# Substitutions in a minibinder against a DUF4174 domain-containing protein

Target, from Paracoccaceae (possibly one domain of the full protein): MKPLQILALAAFLPLSALAETPAPEGPGPVEAHGFTLAQFLWAKRPVVVFADTEADPNFIRQMEMIAARLDFLDERDVIVIFDTSPDDPSEIRRTLHPRGFSLVILDKDGQVKLRKPLPWDVREIGRAIDKFPLRRDELLERNPAGR

Starting binder, 94 residues: GPSPEERAQIVAQLNEKFTEQNVELRDDYNALRKSGNPSEAQVQALRDKTRAFHAEAIALIAAAPLTSAQKRKLARKQDKIKDYALRRAKRLLQ

Predicted complex (target, then binder):
């Protein structure tokens, strides 16, 4: 391989650019390090679960509820992301600034729609998402008669 | 040709470029939405930019020294994003 081709590709990297982990196509869950929220724009709704440790009872409960109904979240284009490492903060943690346990839901336009200090079951998460303006538009497009 | 690691770096660079495009489209969309009454010409300009960014993304993917599977995966994602963004822009005239 020619050194110039490698250098040309590297020359397009911005000063702060590190190789981002490719965004997964499925609903996760995925650990937050290596991702940015911008990677999911126009494609996914991040459901981000923060805690101070993996042993937090709220974290355990939230992740168990998510795992039981991951298909329901996937239908809503959700990507579940978690970060239990406040002392080694992910870029997502730096962006969202959680304290303790936090459930944060963003729409496909990258706007934070809600933050909850306690676990929500998946039906509550889905109900909230179904009220988002972008989600309402998606549902109307599937059924233009408004049903 | 490039190693698997070198291909992964190329994919990361492409995704960074595509992320920059998506941030710009999001900002343009939000500006029109917040205006409350975007003109048909303003919405068409956003749709034209969306198509131009998609065409650029597809050309970059096609030219990249990646496997066929990597190219298909990247292109499918860009197609879905373009279609979604065009539908959002169309809804601005509702």
């Amino acid at each position: 391989m020619k050194p110039l081709q490698i250098l040309a590709l590297a020359a397009f990297l911005p000063l702060s650019a590190l190789a981002e982990t490719p965004a997964p196509e499925g609903p996760g869950p995925v650990e937050a390090h290596g991702f940015t929220l911008a990677q999911f724009l126009w494609a996914k709704r991040p459901v981000v679960v923060f805690a101070d440790t993996e042993a937090d009872p709220n974290f355990i409960r939230q992740m168990e509820m998510i795992a039981a109904r991951l298909d329901f979240l996937d239908e809503r284009d959700v990507i579940v992301i978690f970060d239990t490492s406040p002392d080694d903060p992910s870029e997502i943690r730096r962006t969202l600034h959680p304290r303790g346990f936090s459930l944060v839901i963003l729409d496909k336009d990258g706007q934070v729609k809600l933050r909850k200090p306690l676990p929500w079951d998946v039906r509550e998460i889905g109900r909230a998402i179904d009220k988002f303006p972008l989600r309402r538009d998606e549902l109307l497009e599937r059924n233009p008669a408004g049903r | 040709g490039p190693s698997p690691e070198e291909r992964a770096q190329i994919v990361a660079q492409l995704n960074e470029k595509f992320t920059e495009q998506n941030v710009e489209l999001r900002d343009d969309y939000n500006a029109l939405r917040k205006s409350g009454n975007p003109s048909e010409a303003q919405v068409q300009a956003l749709r034209d930019k969306t198509r131009a960014f998609h065409a650029e993304a597809i050309a970059l993917i096609a030219a990249a020294p990646l496997t066929s599977a990597q190219k298909r995966k990247l292109a499918r994602k860009q197609d879905k994003i373009k279609d979604y963004a065009l539908r959002r822009a169309k809804r601005l005239l509702q």

## The site

The starting binder met the target with helices 1 and 3. Binder R26, Y29, I81 and Y84 gathered around target W42, while binder T19 and V23 lay against target A38 and L41, respectively. On helix 3, R87 and R88 formed salt bridges with target E141, and R91 with target D137.

All structures and outcomes here were computed, and none of these binders was made or assayed. Each mutant was compared with the parent, meaning the best design up to that point.

## Y84H

Y84H scored far below the parent. On binder helix 3, Y84 had rested against target W42, K108 and E138 and hydrogen-bonded to E138. The shorter histidine may have bridged these residues poorly, but the mutant could not be placed reliably on the target, so its contacts were unknown.

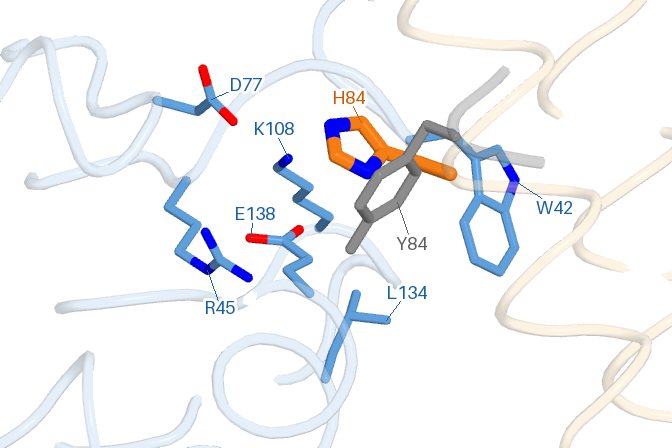
Y84H near target W42, K108 and E138, with the old side chain gray, the new one orange and target residues blue. Each close-up shows one of several predicted models, with close polar atoms joined by dashes; the discussion ignores those that don't recur across predictions.

## N22R and R26Y

With N22R and R26Y together in helix 1, predicted binding was weaker. Binder N22 had only grazed target L41 and W42, whereas R22 hydrogen-bonded to the backbone of target Q39 and L41. Y26 kept the arginine's contacts with target W42 and D109, including the backbone hydrogen bond, but lost L41. Binder I81 also left W42. The lost nonpolar packing may have outweighed the new hydrogen bonds.

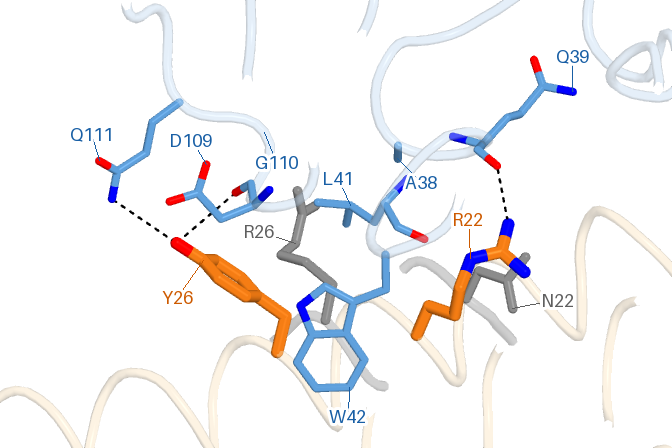
N22R and R26Y beside target Q39, L41, W42 and D109.

## P2D

P2D was predicted to be tolerated, with no gain. Neither proline nor aspartate made lasting contact with the target from this loop at the binder's N terminus.

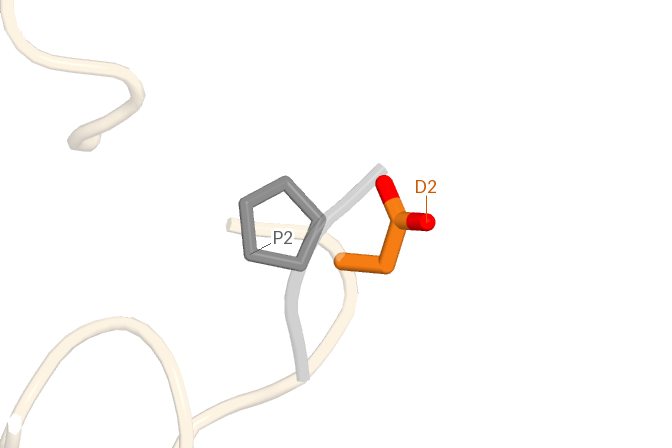
P2D, with the old binder overlaid on the new pose and no target residue close enough to draw.

## R26I and R87Y

The predicted effect of R26I with R87Y was strongly negative. Binder R26 had touched target L41, W42 and D109, and binder R87 had paired with target E141. No dependable pose emerged for the mutant. Both substitutions removed positive charge near acidic target residues, a plausible cost that this mutant could not apportion.

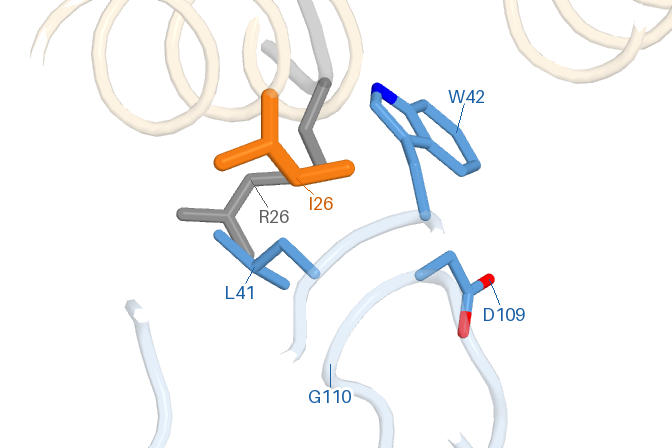
R26I with target L41, W42, D109 and G110.

## R26L and Y84I

R26L with Y84I was predicted to be severely damaging. Both original side chains had flanked target W42, with R26 hydrogen-bonded to the backbone of target D109 and Y84 to target E138. The aliphatic replacements probably suited these polar surroundings poorly, although the modelled complex was too uncertain to show it.

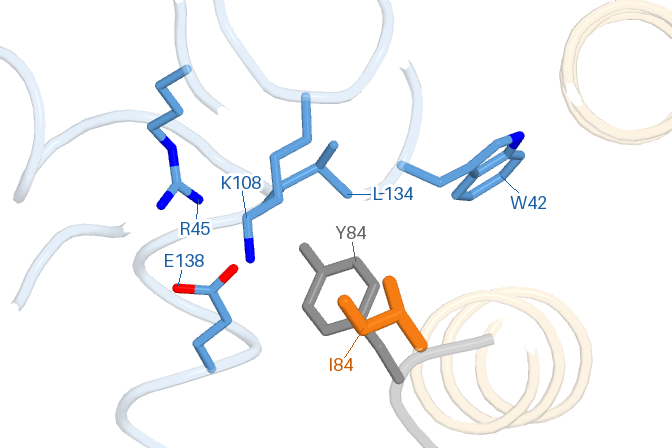
Y84I among target W42, R45, K108, L134 and E138.

## Q13L and T19F

Predicted binding was much weaker with Q13L and T19F. In helix 1, Q13 had brushed target L13, and T19 had sat against target A38. Phenylalanine may have been too bulky there, but the mutant had no trustworthy pose and neither substitution was examined alone.

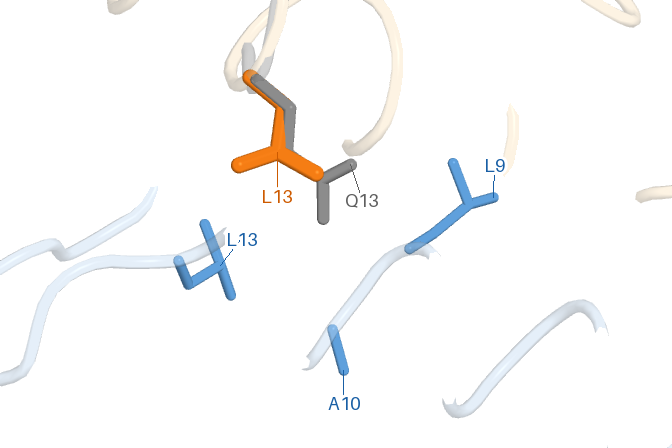
Q13L near target L9, A10 and L13, with the mutant overlaid on the earlier design's pose.

## K73A

K73A scored far above the parent and was carried forward. On binder helix 3, K73 had lain against target E25. Alanine made no persistent target contact, and the binder shifted. The contacts did not explain the gain, since lysine beside glutamate would usually be favorable. Removing the long side chain may have let the binder settle better elsewhere.

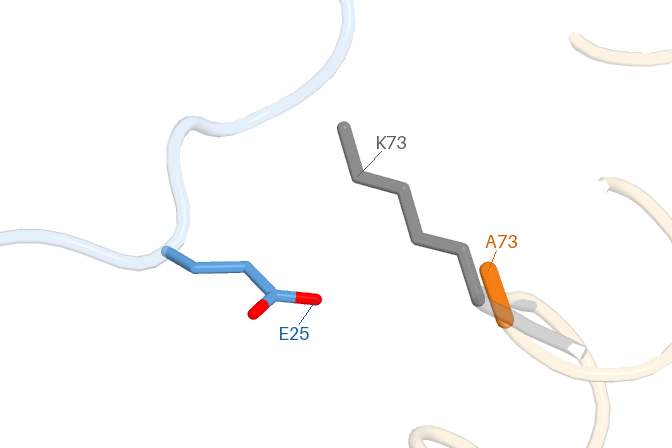
K73A next to target E25.

## A63Y

On the K73A parent, A63Y had a negative predicted effect. A63, in helix 2, had no regular partner on the target, whereas tyrosine reached target I6 and the pose moved. Accommodating the ring may have cost more than the added contact returned.

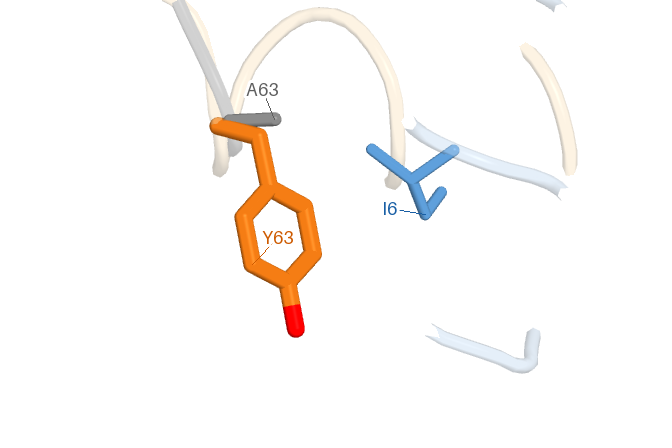
A63Y and target I6, with the old binder superimposed on the new pose.

## R26Q

R26Q made predicted binding far weaker. Arginine had spanned target L41, W42 and D109, and with glutamine the binder found no convincing placement. Glutamine can still donate hydrogen bonds, so this single substitution suggested that arginine's length, charge or both mattered.

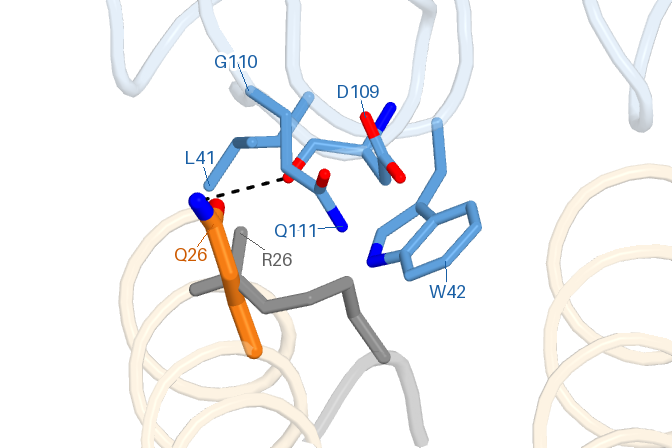
R26Q beside target L41, W42 and D109.

## A63S

A63S scored about level with the parent. The pose shifted, but serine, like alanine, stayed out of steady contact with the target. Taken with A63Y, this suggested that small side chains suited this helix 2 position.

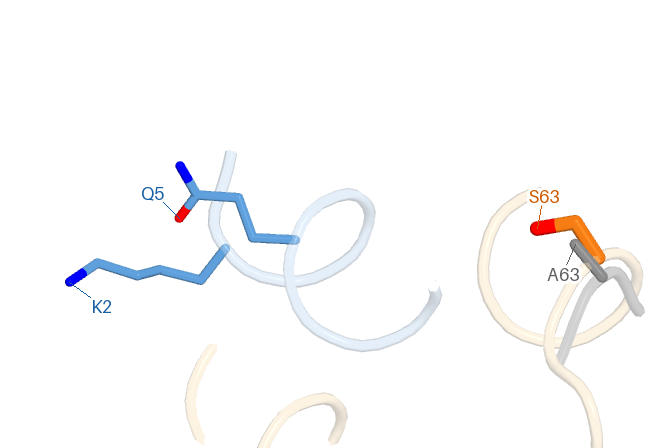
A63S with target K2 and Q5.

## Q13E and T19I

Q13E with T19I left predicted binding essentially unchanged. Binder E13 lay against target L13, as Q13 did in this parent. In a shifted pose, binder I19 retained target A38 and added Q39. Position 19 thus appeared to accept another β-branched residue, though the pair brought no net benefit and was not kept.

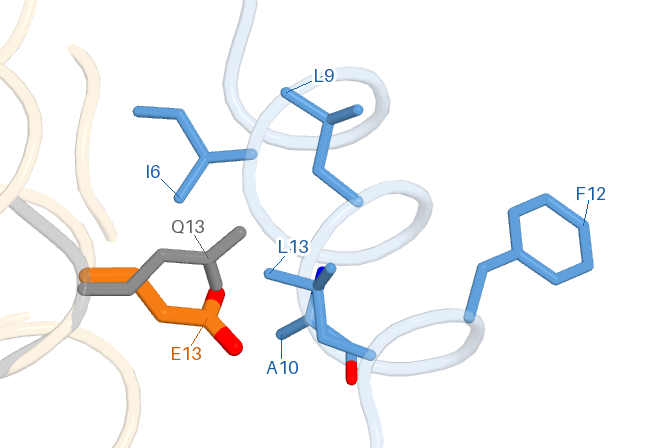
Q13E facing target L9, A10, F12 and L13.

## L14V

The predicted effect of L14V was neutral. This helix 1 residue traded a glancing contact with target L9 for an equally faint one with target L13 as the binder moved. Neither side chain seemed to contribute much to the interface.

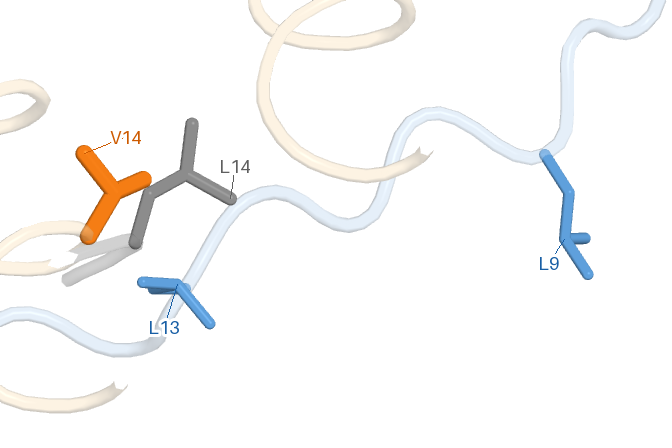
L14V near target L9 and L13.

## R26L

R26L alone scored below the parent. Leucine still touched target L41, W42 and D109, but its side chain could not hydrogen-bond to the D109 backbone. The binder repositioned, bringing its N22 and L25 onto target W42 and taking its V23 off target L41. Leucine was less damaging than glutamine, perhaps because it better replaced the nonpolar stem of arginine.

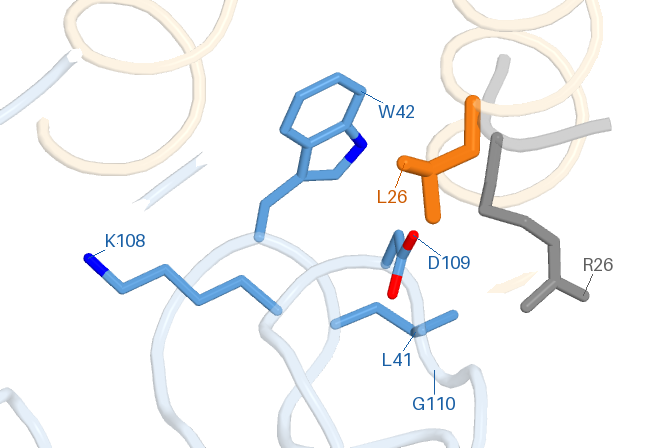
R26L among target L41, W42, K108 and D109.

## Y84E

Y84E was predicted to be tolerated and did not displace the parent. Glutamate kept contact with target W42 and K108 and formed a salt bridge with K108, but the hydrogen bond to target E138 gave way to a close approach of like charges. These effects may have cancelled.

The pose also changed. Binder N22 and L25 gained target W42, V23 lost target L41, and R26 lost both W42 and its hydrogen bond to target D109. The salt bridge might explain why glutamate fared better than histidine or isoleucine, but those were tried before K73A, and isoleucine only alongside R26L.

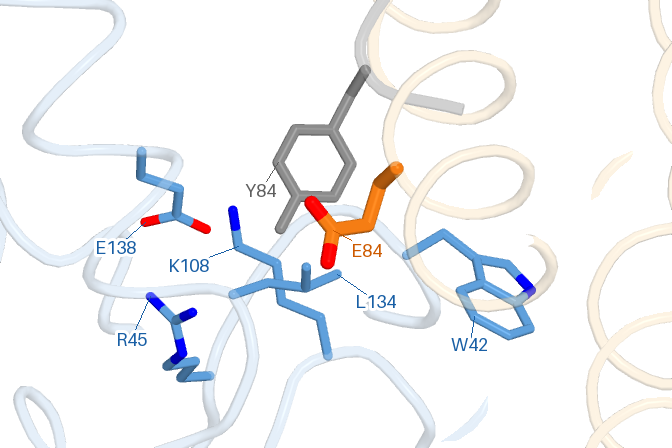
Y84E with target W42, K108 and E138.

## E16Q and A85V

Together, E16Q and A85V were predicted to be advantageous, and both were carried forward. In helix 1, E16 had sat near the like charge of target E20, while neutral Q16 rested on target A17. In helix 3, A85 had scarcely reached target W42, and the larger valine packed against it.

As the binder shifted, its N22 and L25 also closed on W42, with N22 making a backbone hydrogen bond. Binder V23 left target L41, and R26 gave up W42 and its hydrogen bond to target D109. Reduced repulsion, fuller packing around the tryptophan or both could have produced the gain.

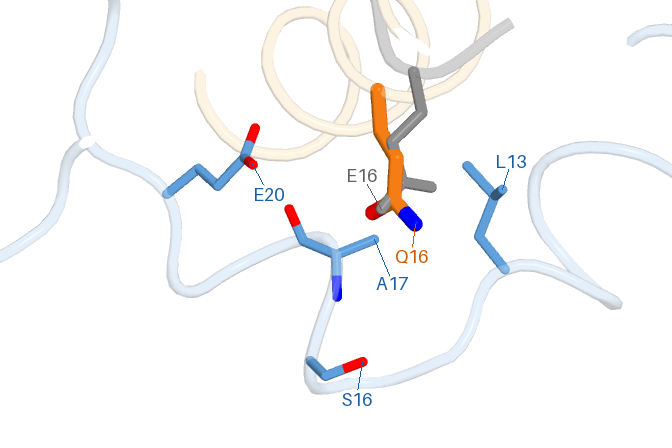
E16Q near target L13, S16, A17 and E20.

## Q9F and R87Y

Q9F with R87Y scored about the same as the new parent and was not kept. In helix 1, Q9 had touched target L18, but phenylalanine found no stable partner. Binder Y87 stayed against target E141 without the salt bridge. That loss may have been cushioned by binder R88 and R91, which also paired with E141 in the parent. This hinted that R26I had been the costlier half of the earlier R26I and R87Y mutant, although the parents differed.

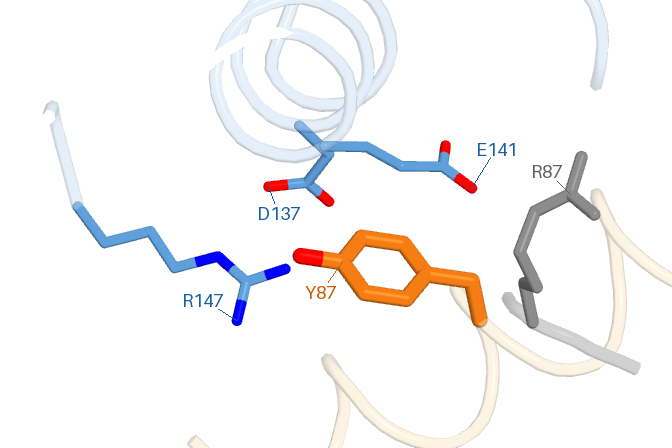
R87Y beside target D137, E141 and R147.

## The final design

The best design carried K73A, E16Q and A85V. It scored far above the starting binder, and its interface was predicted with confidence.

Final sequence: GPSPEERAQIVAQLNQKFTEQNVELRDDYNALRKSGNPSEAQVQALRDKTRAFHAEAIALIAAAPLTSAQKRALARKQDKIKDYVLRRAKRLLQ

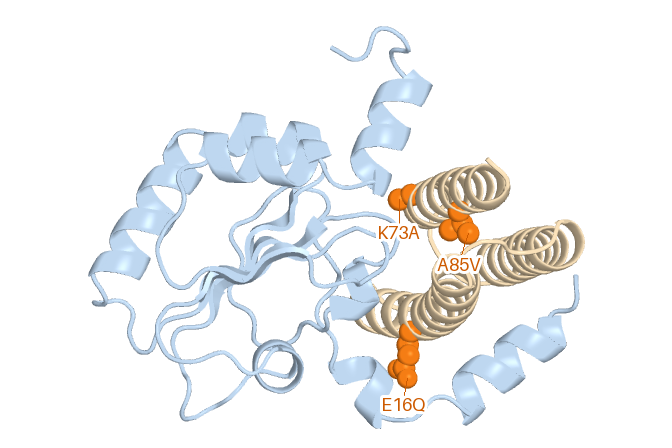
The final complex, with the target pale blue, the binder pale orange and side chains that differ from the start as orange spheres.

## What this target wants from a binder

The predictions favored enclosing target W42, here with binder N22, L25, Y29, I81, Y84 and V85, a mostly aliphatic and aromatic set. At neighboring binder position 26 they favored arginine, and every mutant that replaced it scored lower. Its reach and charge near target L41 and D109 probably mattered more than its backbone hydrogen bond, which the final design lacked.

Binder position 84 did best with tyrosine or glutamate, each combining W42 contact with a polar bond to target E138 or K108. Binder R87, R88 and R91 complemented the acidic target helix bearing D137 and E141, although R87 appeared replaceable.

Elsewhere on the binder, the predictions favored alanine over lysine at 73, a small residue at 63, and neutral glutamine at 16 together with valine at 85. They argued against histidine at 84, tyrosine at 63 and, less certainly, isoleucine at 84 and phenylalanine at 19.